Engineer: The target, a catechol 2,3-dioxygenase-like lactoylglutathione lyase family enzyme from Paenibacillus, has this sequence: MNQMGSAAIVTSYIYIPVSDANRSGAWYAKHLGFQWNPELGQNIELRTTTGVWMFMRTDYPLPSAEDTARRPVFGLQVSDIQALHQSLQEQGQQVSAITEDEGGSIFVLTDPDGNQIEIWGGWPNLR

The starting nanobody, numbered sequentially along its chain, is: QVQLVESGGGLVQPGRSLRLSCAASGYTDDILYEAWYRQAPGKQRELVASIFWDDRTKYADSVKGRFTISRDNGKNTVYLQMNSLKPEDTAVYYCNVDATDYWGQGTQVTVSS

This is the structural model for those sequences.
């Protein structure tokens, strides 16, 4: 042990504000494939498909639709951004248009409580 | 906009069964879950049972093993089968979709000798 002694970072996690953990837990599980257990006491816990913990908070302020400076609360790199975008559109979900630049393709997905999620197709292959 | 109509309540003796129905109309295609709540006089409305889009279910501890939530193939009607009823189950029962502010009239269940 050279620089942190016994106090190493073990993992990271994300909080998201929600109005109802059952609605949002179901939403993330259905539309993004997150792991979610609706059982009491566990229903606030989500895990992304790659194992990142996310915890839903009903005591945090929800995003305001009037806040034009609102930023994505987190991002997801996905293997097929075009397919996911089309699927979410067909399911009536709130998605922006896909934009492209040197960093790849992105769009913004908005959850039922107005949290913005950046969806990213990953670095172009030439990187 | 969703409208919800509960039915099937009544006055029954302890130990008997009832089956509640909830007919939803005006629904969207993307219902994430449906639930039964109950409210006794002077008490808060409490969650009793939920059924999710993937058919997973969840129950309050006070009703586990006695109550069963289900829905029909078309997902237009949600049921609550209530077995082994107790006086403590006396309440107005409401269904709800996706934890919205839309509530039906409810259906009264009274369990009394």
């Amino acid at each position: 042990m050279n620089q942190m002694g016994s106090a190493a970072i073990v993992t990271s996690y994300i909080y998201i504000p929600v109005s109802d953990a059952n609605r949002s837990g179901a939403w993330y599980a259905k539309h993004l494939g997150f792991q979610w257990n609706p059982e009491l006491g566990q229903n606030i816990e989500l895990r992304t498909t790659t194992g990142v913990w996310m915890f839903m908070r009903t005591d945090y302020p929800l995003p305001s639709a009037e806040d034009t400076a609102r930023r994505p609360v987190f991002g997801l790199q996905v293997s097929d951004i075009q397919a996911l975008h089309q699927s979410l559109q067909e399911q009536g979900q709130q998605v922006s248009a896909i934009t492209e630049d040197e960093g790849g393709s992105i769009f913004v997905l908005t959850d039922p409580d107005g949290n913005q999620i950046e969806i990213w197709g990953g670095w172009p292959n030439l990187r | 906009q969703v409208q919800l109509v509960e039915s099937g309540g009544g006055l029954v003796q302890p130990g008997r069964s009832l089956r509640l129905s909830c007919a939803a109309s005006g629904y969207t295609d993307d219902i994430l879950y449906e639930a039964w709540y109950r409210q006794a006089p002077g008490k808060q409305r409490e969650l009793v049972a939920s059924i999710f889009w993937d058919d997973r279910t969840k129950y309050a501890d006070s009703v586990k093993g006695r109550f069963t939530i289900s829905r029909d193939n078309g997902k237009n009607t949600v049921y609550l089968q209530m077995n082994s009823l107790k006086p403590e189950d006396t309440a107005v029962y409401y269904c709800n979709v996706d934890a919205t502010d839309y509530w039906g009239q409810g259906t009264q269940v009274t369990v009394s000798s």

Where do they meet?

Analyst: The site combines a helical stretch of the target, Asn22 to His31, with loop residues including Asp20 and Trp36 to Leu40. The binder's CDR1 lies against the helix, its Asp30 forming a salt bridge with target Lys30. CDR2 spans helix and loop, and Ala99 in CDR3 touches target Asp20. All structures and outcomes here are computed, with no experiment to confirm them. Each step is compared with the reference, the best design so far.

Engineer: What happens with Phe52 to Trp and Arg56 to Gln, both in CDR2?

Analyst: The pair is predicted to bind far worse. In the reference, Phe52 sits against target Asn22, Trp36 and Pro38, while Arg56 hydrogen-bonds to the Trp36 backbone and touches Pro38. The variant has no reliable placement, so either the larger ring or the shorter, uncharged side chain could be responsible.

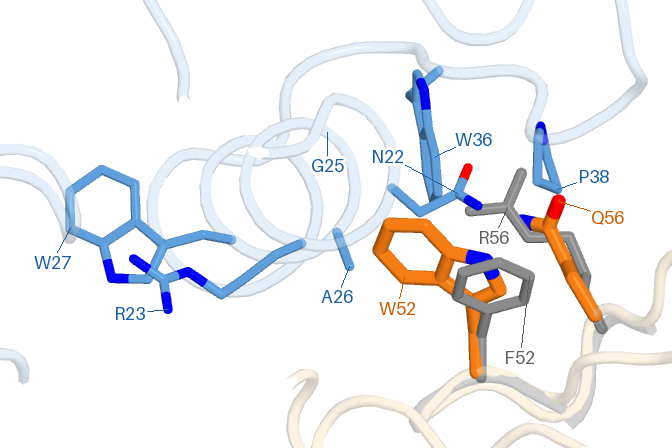
Phe52 to Trp and Arg56 to Gln, overlaid on the reference pose near target Asn22, Trp36 and Pro38, with old side chains gray, new ones orange and target residues blue. Dashes in these pictures mark polar contacts in a single prediction; the text goes by what most predictions agree on, which may be fewer bonds.

Engineer: And Phe52 to Ile with Thr57 to His?

Analyst: The modelled interface deteriorates sharply, leaving the pose uncertain. Thr57, also in CDR2, only grazes target Glu39, so I suspect the exchange of a flat ring for a branched chain at 52, though the two replacements are not separated.

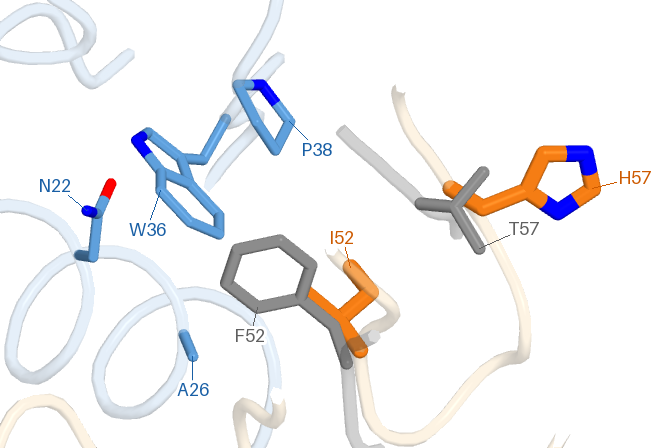
Phe52 to Ile and Thr57 to His, with target Asn22, Trp36 and Pro38.

Engineer: What about Leu32 to Phe in CDR1, with Trp53 to Tyr in CDR2?

Analyst: That variant is predicted to bind much more weakly. Both original residues cover the target helix, Leu32 at Ala26, Trp27 and Lys30, and Trp53 at Ala26, Ala29 and Lys30. Reshaping both may spoil their shared fit, but no dependable pose shows how.

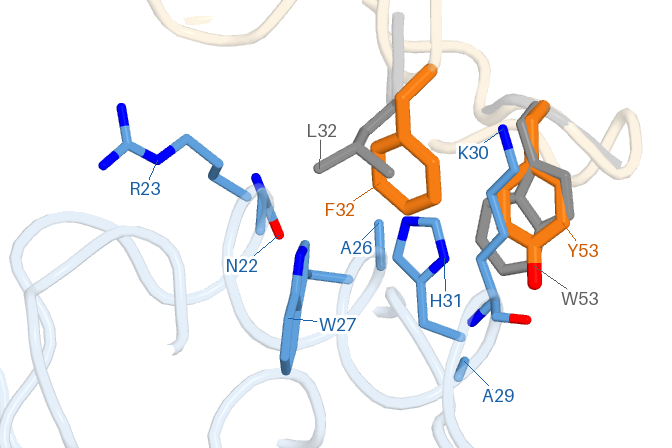
Leu32 to Phe and Trp53 to Tyr, overlaid on the reference pose beside target Ala26, Trp27, Ala29 and Lys30.

Engineer: How does Trp53 to Phe do alongside Arg56 to Leu?

Analyst: It underperforms in silico, and its position on the target is unclear. Phenylalanine keeps a ring for the helix, whereas leucine's side chain cannot make arginine's hydrogen bond to the target backbone. That loss is a plausible but unproven cause.

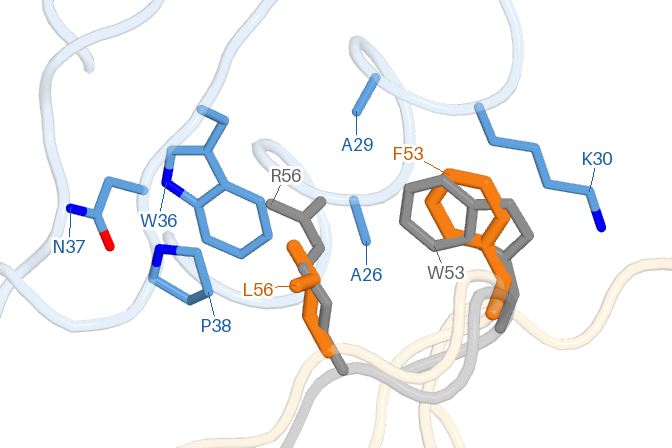
Trp53 to Phe and Arg56 to Leu, with target Ala26, Ala29, Trp36 and Pro38.

Engineer: What does Ile31 to Val do in CDR1?

Analyst: Predicted binding is essentially unchanged. Either side chain only brushes target Lys30, so one carbon fewer apparently matters little. The starting design remains the reference.

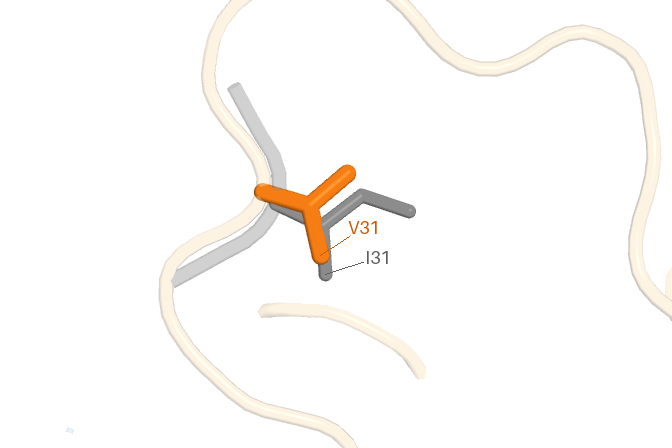
Ile31 to Val, with no target residue near enough to be drawn.

Engineer: And Trp53 to Asp?

Analyst: The modelled interface deteriorates severely, with no trustworthy pose. Aspartate might in principle pair with target Lys30, but Ala26 and Ala29 there offer methyl groups. A small, charged side chain probably covers them poorly and is costly to strip of water.

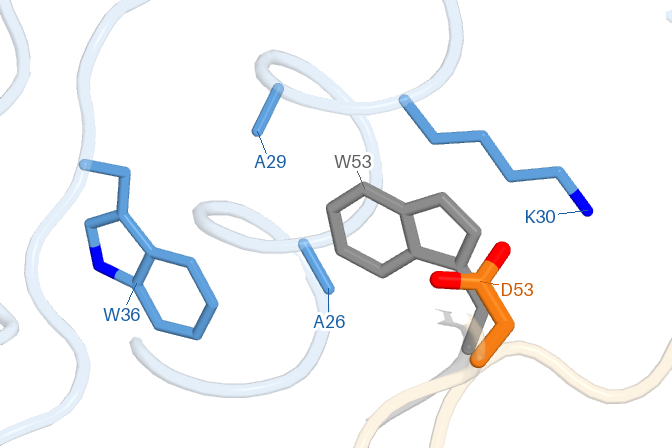
Trp53 to Asp, overlaid on the reference pose near target Ala26, Ala29 and Lys30.

Engineer: What follows from Arg56 to Trp?

Analyst: It is predicted to bind worse. Tryptophan still rests on target Pro38 and adds contact with Glu39, but the hydrogen bond to the Trp36 backbone disappears. The added packing seems not to repay that polar link.

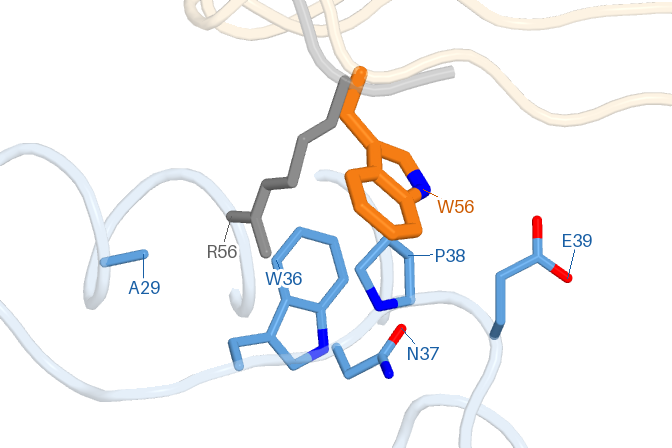
Arg56 to Trp, with target Trp36, Pro38 and Glu39.

Engineer: Suppose Phe52 to Trp is made alone.

Analyst: It underperforms badly in silico, and again cannot be placed with confidence. This replacement is therefore damaging even with Arg56 intact. The double ring is probably too bulky for the space between target Asn22, Trp36 and Pro38.

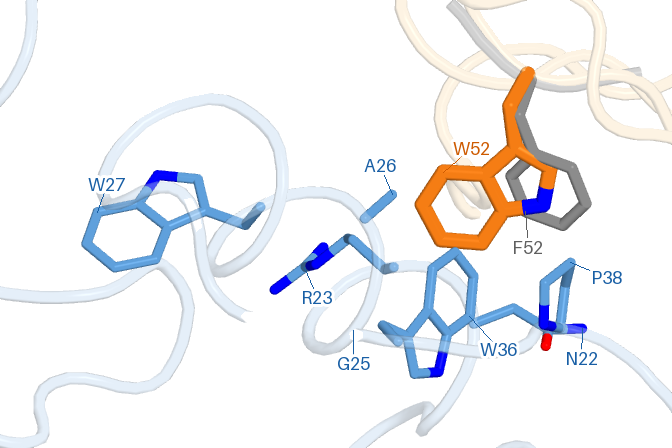
Phe52 to Trp, overlaid on the reference pose among target Asn22, Ala26, Trp36 and Pro38.

Engineer: How about Tyr33 to Trp in CDR1?

Analyst: The variant is predicted to bind far more weakly. Tyr33 hydrogen-bonds to target Asp20 and lies against Asn22 and Arg23. Tryptophan is wider and may crowd that spot, although the pose is too uncertain to tell.

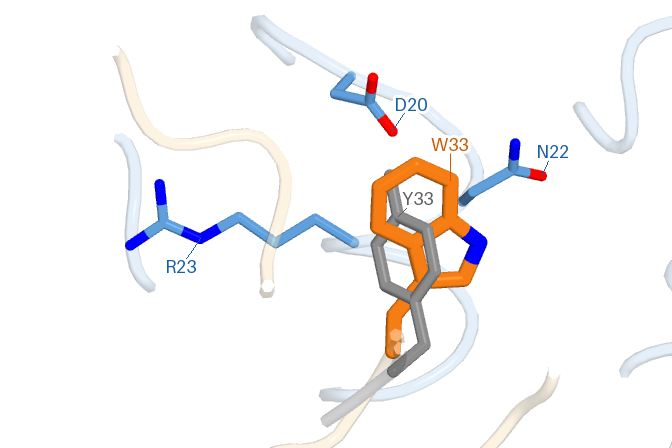
Tyr33 to Trp, with target Asp20, Asn22 and Arg23.

Engineer: And Phe52 to Leu together with Trp53 to Phe?

Analyst: The modelled interface deteriorates greatly, and no convincing pose emerges. Leucine is hydrophobic but lacks a flat face to set against target Trp36 and Pro38. That echoes the isoleucine variant, though both include a second replacement.

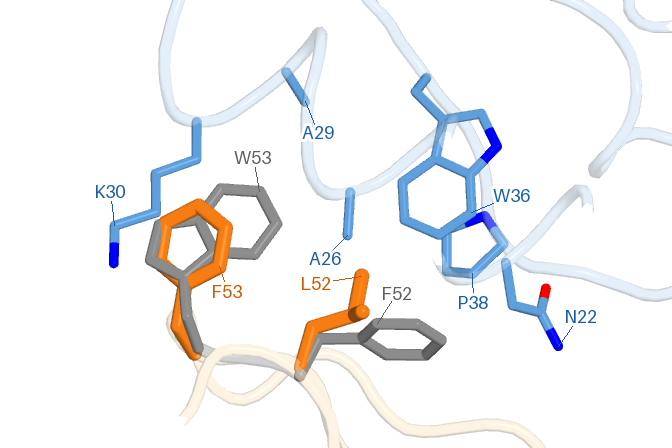
Phe52 to Leu and Trp53 to Phe, overlaid on the reference pose near target Ala26, Ala29, Trp36 and Pro38.

Engineer: What comes of Phe52 to Tyr with Lys58 to Ser, also in CDR2?

Analyst: This pair is predicted to bind better and becomes the reference. Tyr52 keeps a six-membered ring against target Trp36 and Pro38, and touches Ala26 instead of Asn22. Ser58 still meets Pro38 but loses lysine's hydrogen bond to its backbone. The contacts do not clearly explain the gain, and neither replacement can take sole credit.

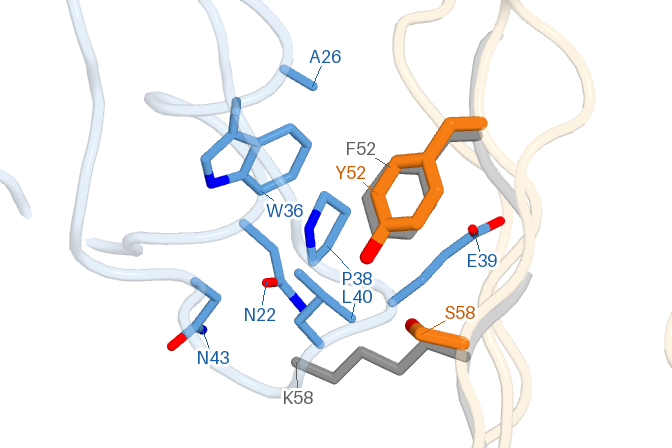
Phe52 to Tyr and Lys58 to Ser, with target Ala26, Trp36 and Pro38.

Engineer: From there, what about Trp53 to Phe with Ser58 back to Lys?

Analyst: It underperforms by a wide margin in silico. Phe53 touches the same target residues as tryptophan, Ala26, Ala29 and Lys30, and Lys58 regains its hydrogen bond to the Pro38 backbone. Elsewhere, binder Ala99 loses contact with target Asp20. That hints at a shift in seating, but hardly explains so large a drop.

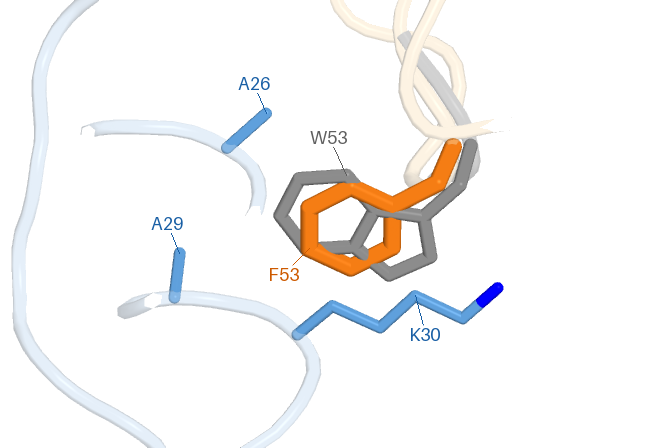
Trp53 to Phe, with target Ala26, Ala29 and Lys30.

Engineer: And Trp53 to Phe with Tyr52 back to Phe?

Analyst: The modelled interface improves, making this the reference, with Ser58 retained. Phe52 trades target Ala26 for Asn22 again, and Phe53 keeps tryptophan's helix contacts. The binder's framework Leu47 now reaches target Leu40, and Arg56 gains packing against Trp36. The two smaller rings may let the binder settle closer to the loop. The effect of Phe53 appears to depend on its neighbours.

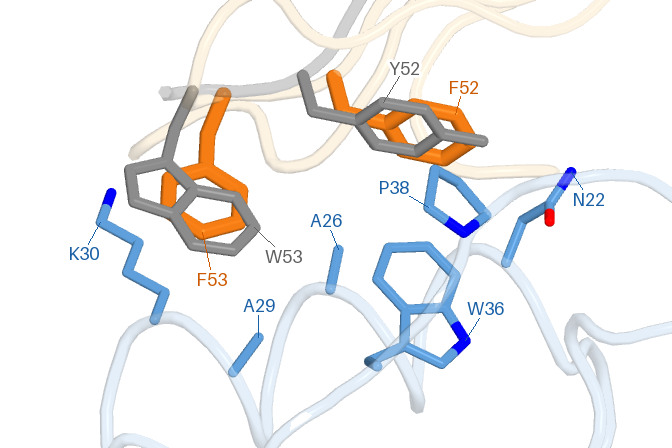
Tyr52 to Phe and Trp53 to Phe, with target Asn22, Ala26, Ala29, Trp36 and Pro38.

Engineer: What is the effect of Arg56 to His with Ser58 to Asn?

Analyst: The pair is predicted to bind much worse, with no well-defined pose. Ser58 only skims target Pro38, Glu39 and Leu40, whereas Arg56 both packs against the loop and hydrogen-bonds to it. Histidine may be too short for that role, though asparagine could contribute to the loss.

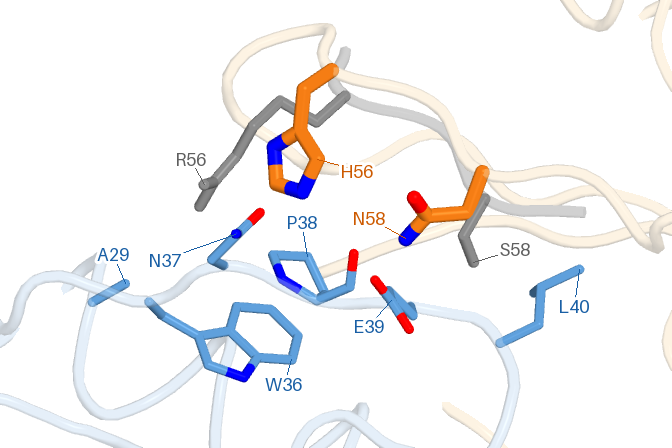
Arg56 to His and Ser58 to Asn, with target Trp36, Pro38, Glu39 and Leu40.

Engineer: How do Tyr33 to Ile and Phe53 to Val fare?

Analyst: They underperform heavily in silico, and the placement becomes unreliable. Isoleucine cannot hydrogen-bond to target Asp20 as tyrosine does, and valine offers less cover for Ala26, Ala29 and Lys30 than a ring. This step cannot apportion the loss.

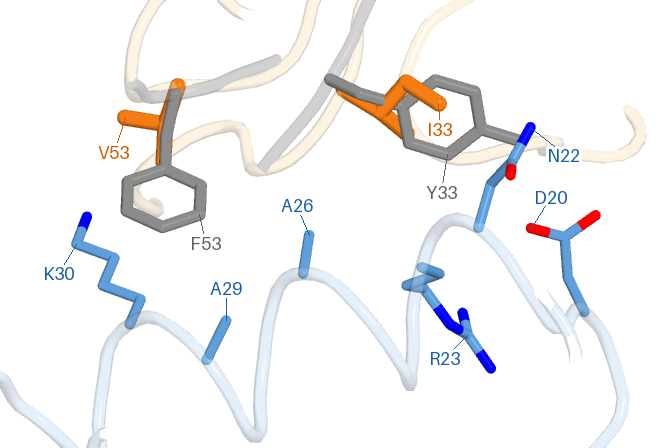
Tyr33 to Ile and Phe53 to Val, overlaid on the reference pose near target Asp20, Arg23, Ala26 and Ala29.

Engineer: And Phe52 to His?

Analyst: It is predicted to bind far more weakly, without a credible pose. Histidine is aromatic, but its small, polar ring probably matches target Trp36 and Pro38 less well than the six-carbon ring of phenylalanine or tyrosine.

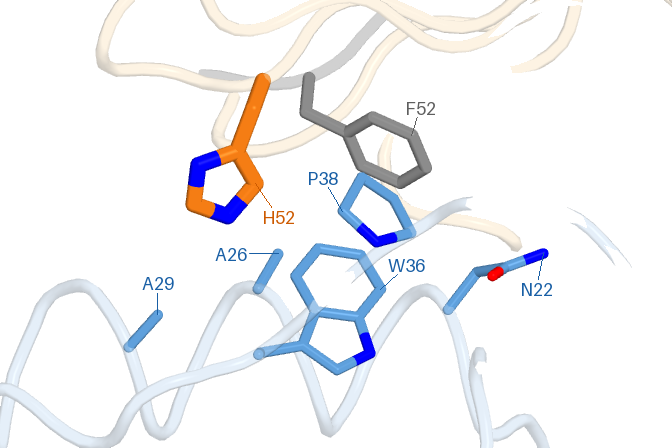
Phe52 to His, with target Asn22, Trp36 and Pro38.

Engineer: What does Tyr33 to Val do?

Analyst: It outperforms the reference in silico and takes its place. Valine keeps contact with target Arg23 while giving up Asn22 and the hydrogen bond to Asp20, so that bond is dispensable in the model. The contacts do not explain the gain, though less bulk may ease the fit. This also casts suspicion on Val53 in the earlier pairing with Ile33.

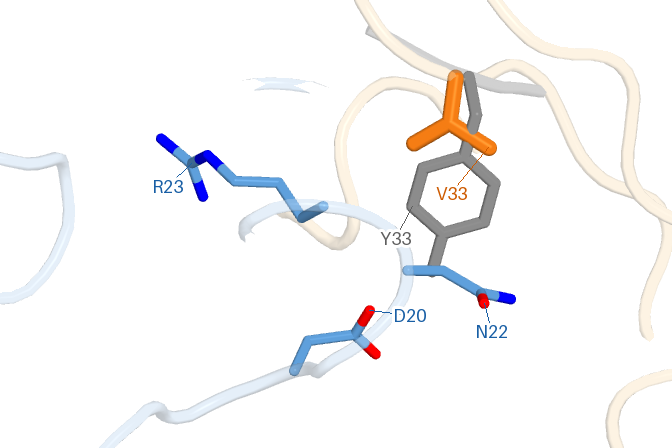
Tyr33 to Val, with target Asp20, Asn22 and Arg23.

Engineer: And Leu32 to Lys?

Analyst: The modelled interface deteriorates drastically, and the pose is unresolved. In the reference, Leu32 nestles against target Arg23, Ala26, Trp27 and Lys30. Lysine would bring a positive charge into a hydrophobic contact flanked by two other positive charges, which is likely unfavorable.

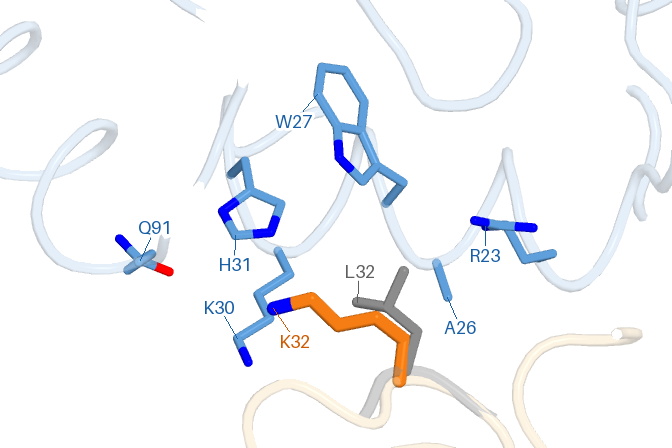
Leu32 to Lys, overlaid on the reference pose beside target Arg23, Ala26, Trp27 and Lys30.

Engineer: Which design is best overall?

Analyst: The one carrying Tyr33 to Val, Trp53 to Phe and Lys58 to Ser. It is predicted to bind far better than the start, with a confidently modelled interface. Its sequence is: QVQLVESGGGLVQPGRSLRLSCAASGYTDDILVEAWYRQAPGKQRELVASIFFDDRTSYADSVKGRFTISRDNGKNTVYLQMNSLKPEDTAVYYCNVDATDYWGQGTQVTVSS

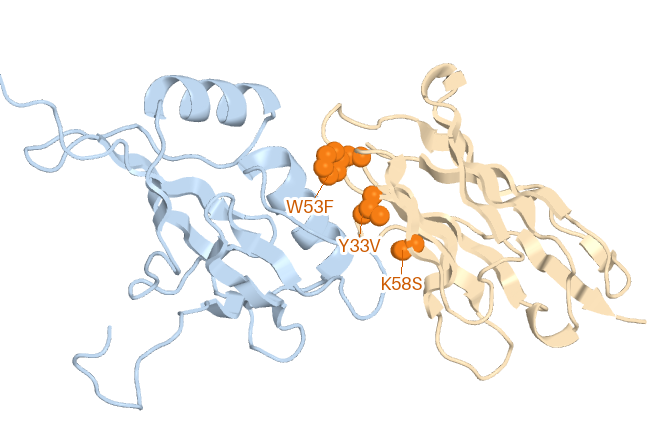
The whole final complex, with the target pale blue, the binder pale orange and side chains that differ from the start as orange spheres.

Engineer: What does this target want from a binder?

Analyst: The predictions favor compact hydrophobic packing across its helix and loop. On the binder, that means Leu32 against target Ala26 and Trp27, a small Val33 against Arg23, Phe52 between Asn22, Trp36 and Pro38, and Phe53 over Ala26, Ala29 and Lys30. Tyr52 and Trp53 also work in some combinations. Arg56 supplies a hydrogen bond to the target's Trp36 backbone, and every variant replacing it is predicted to bind worse. Ser58 features in every improved design, though its effect is never isolated.

Around this core, binder Leu47 meets target Leu40, and binder Ala99 touches target Asp20 and Arg23. Binder Ser50 hydrogen-bonds to target Asn22, and binder Lys64 forms a salt bridge with target Glu39. None of these four binder positions is varied.

The predictions disfavor tryptophan at binder positions 33 and 52, histidine at 52, lysine at 32 and aspartate at 53. Aliphatic chains at 52 or 53 also look poor, though they appear only in paired replacements. Overall, they favor side chains sized to this surface over extra bulk, with added charge kept off the hydrophobic face of the helix.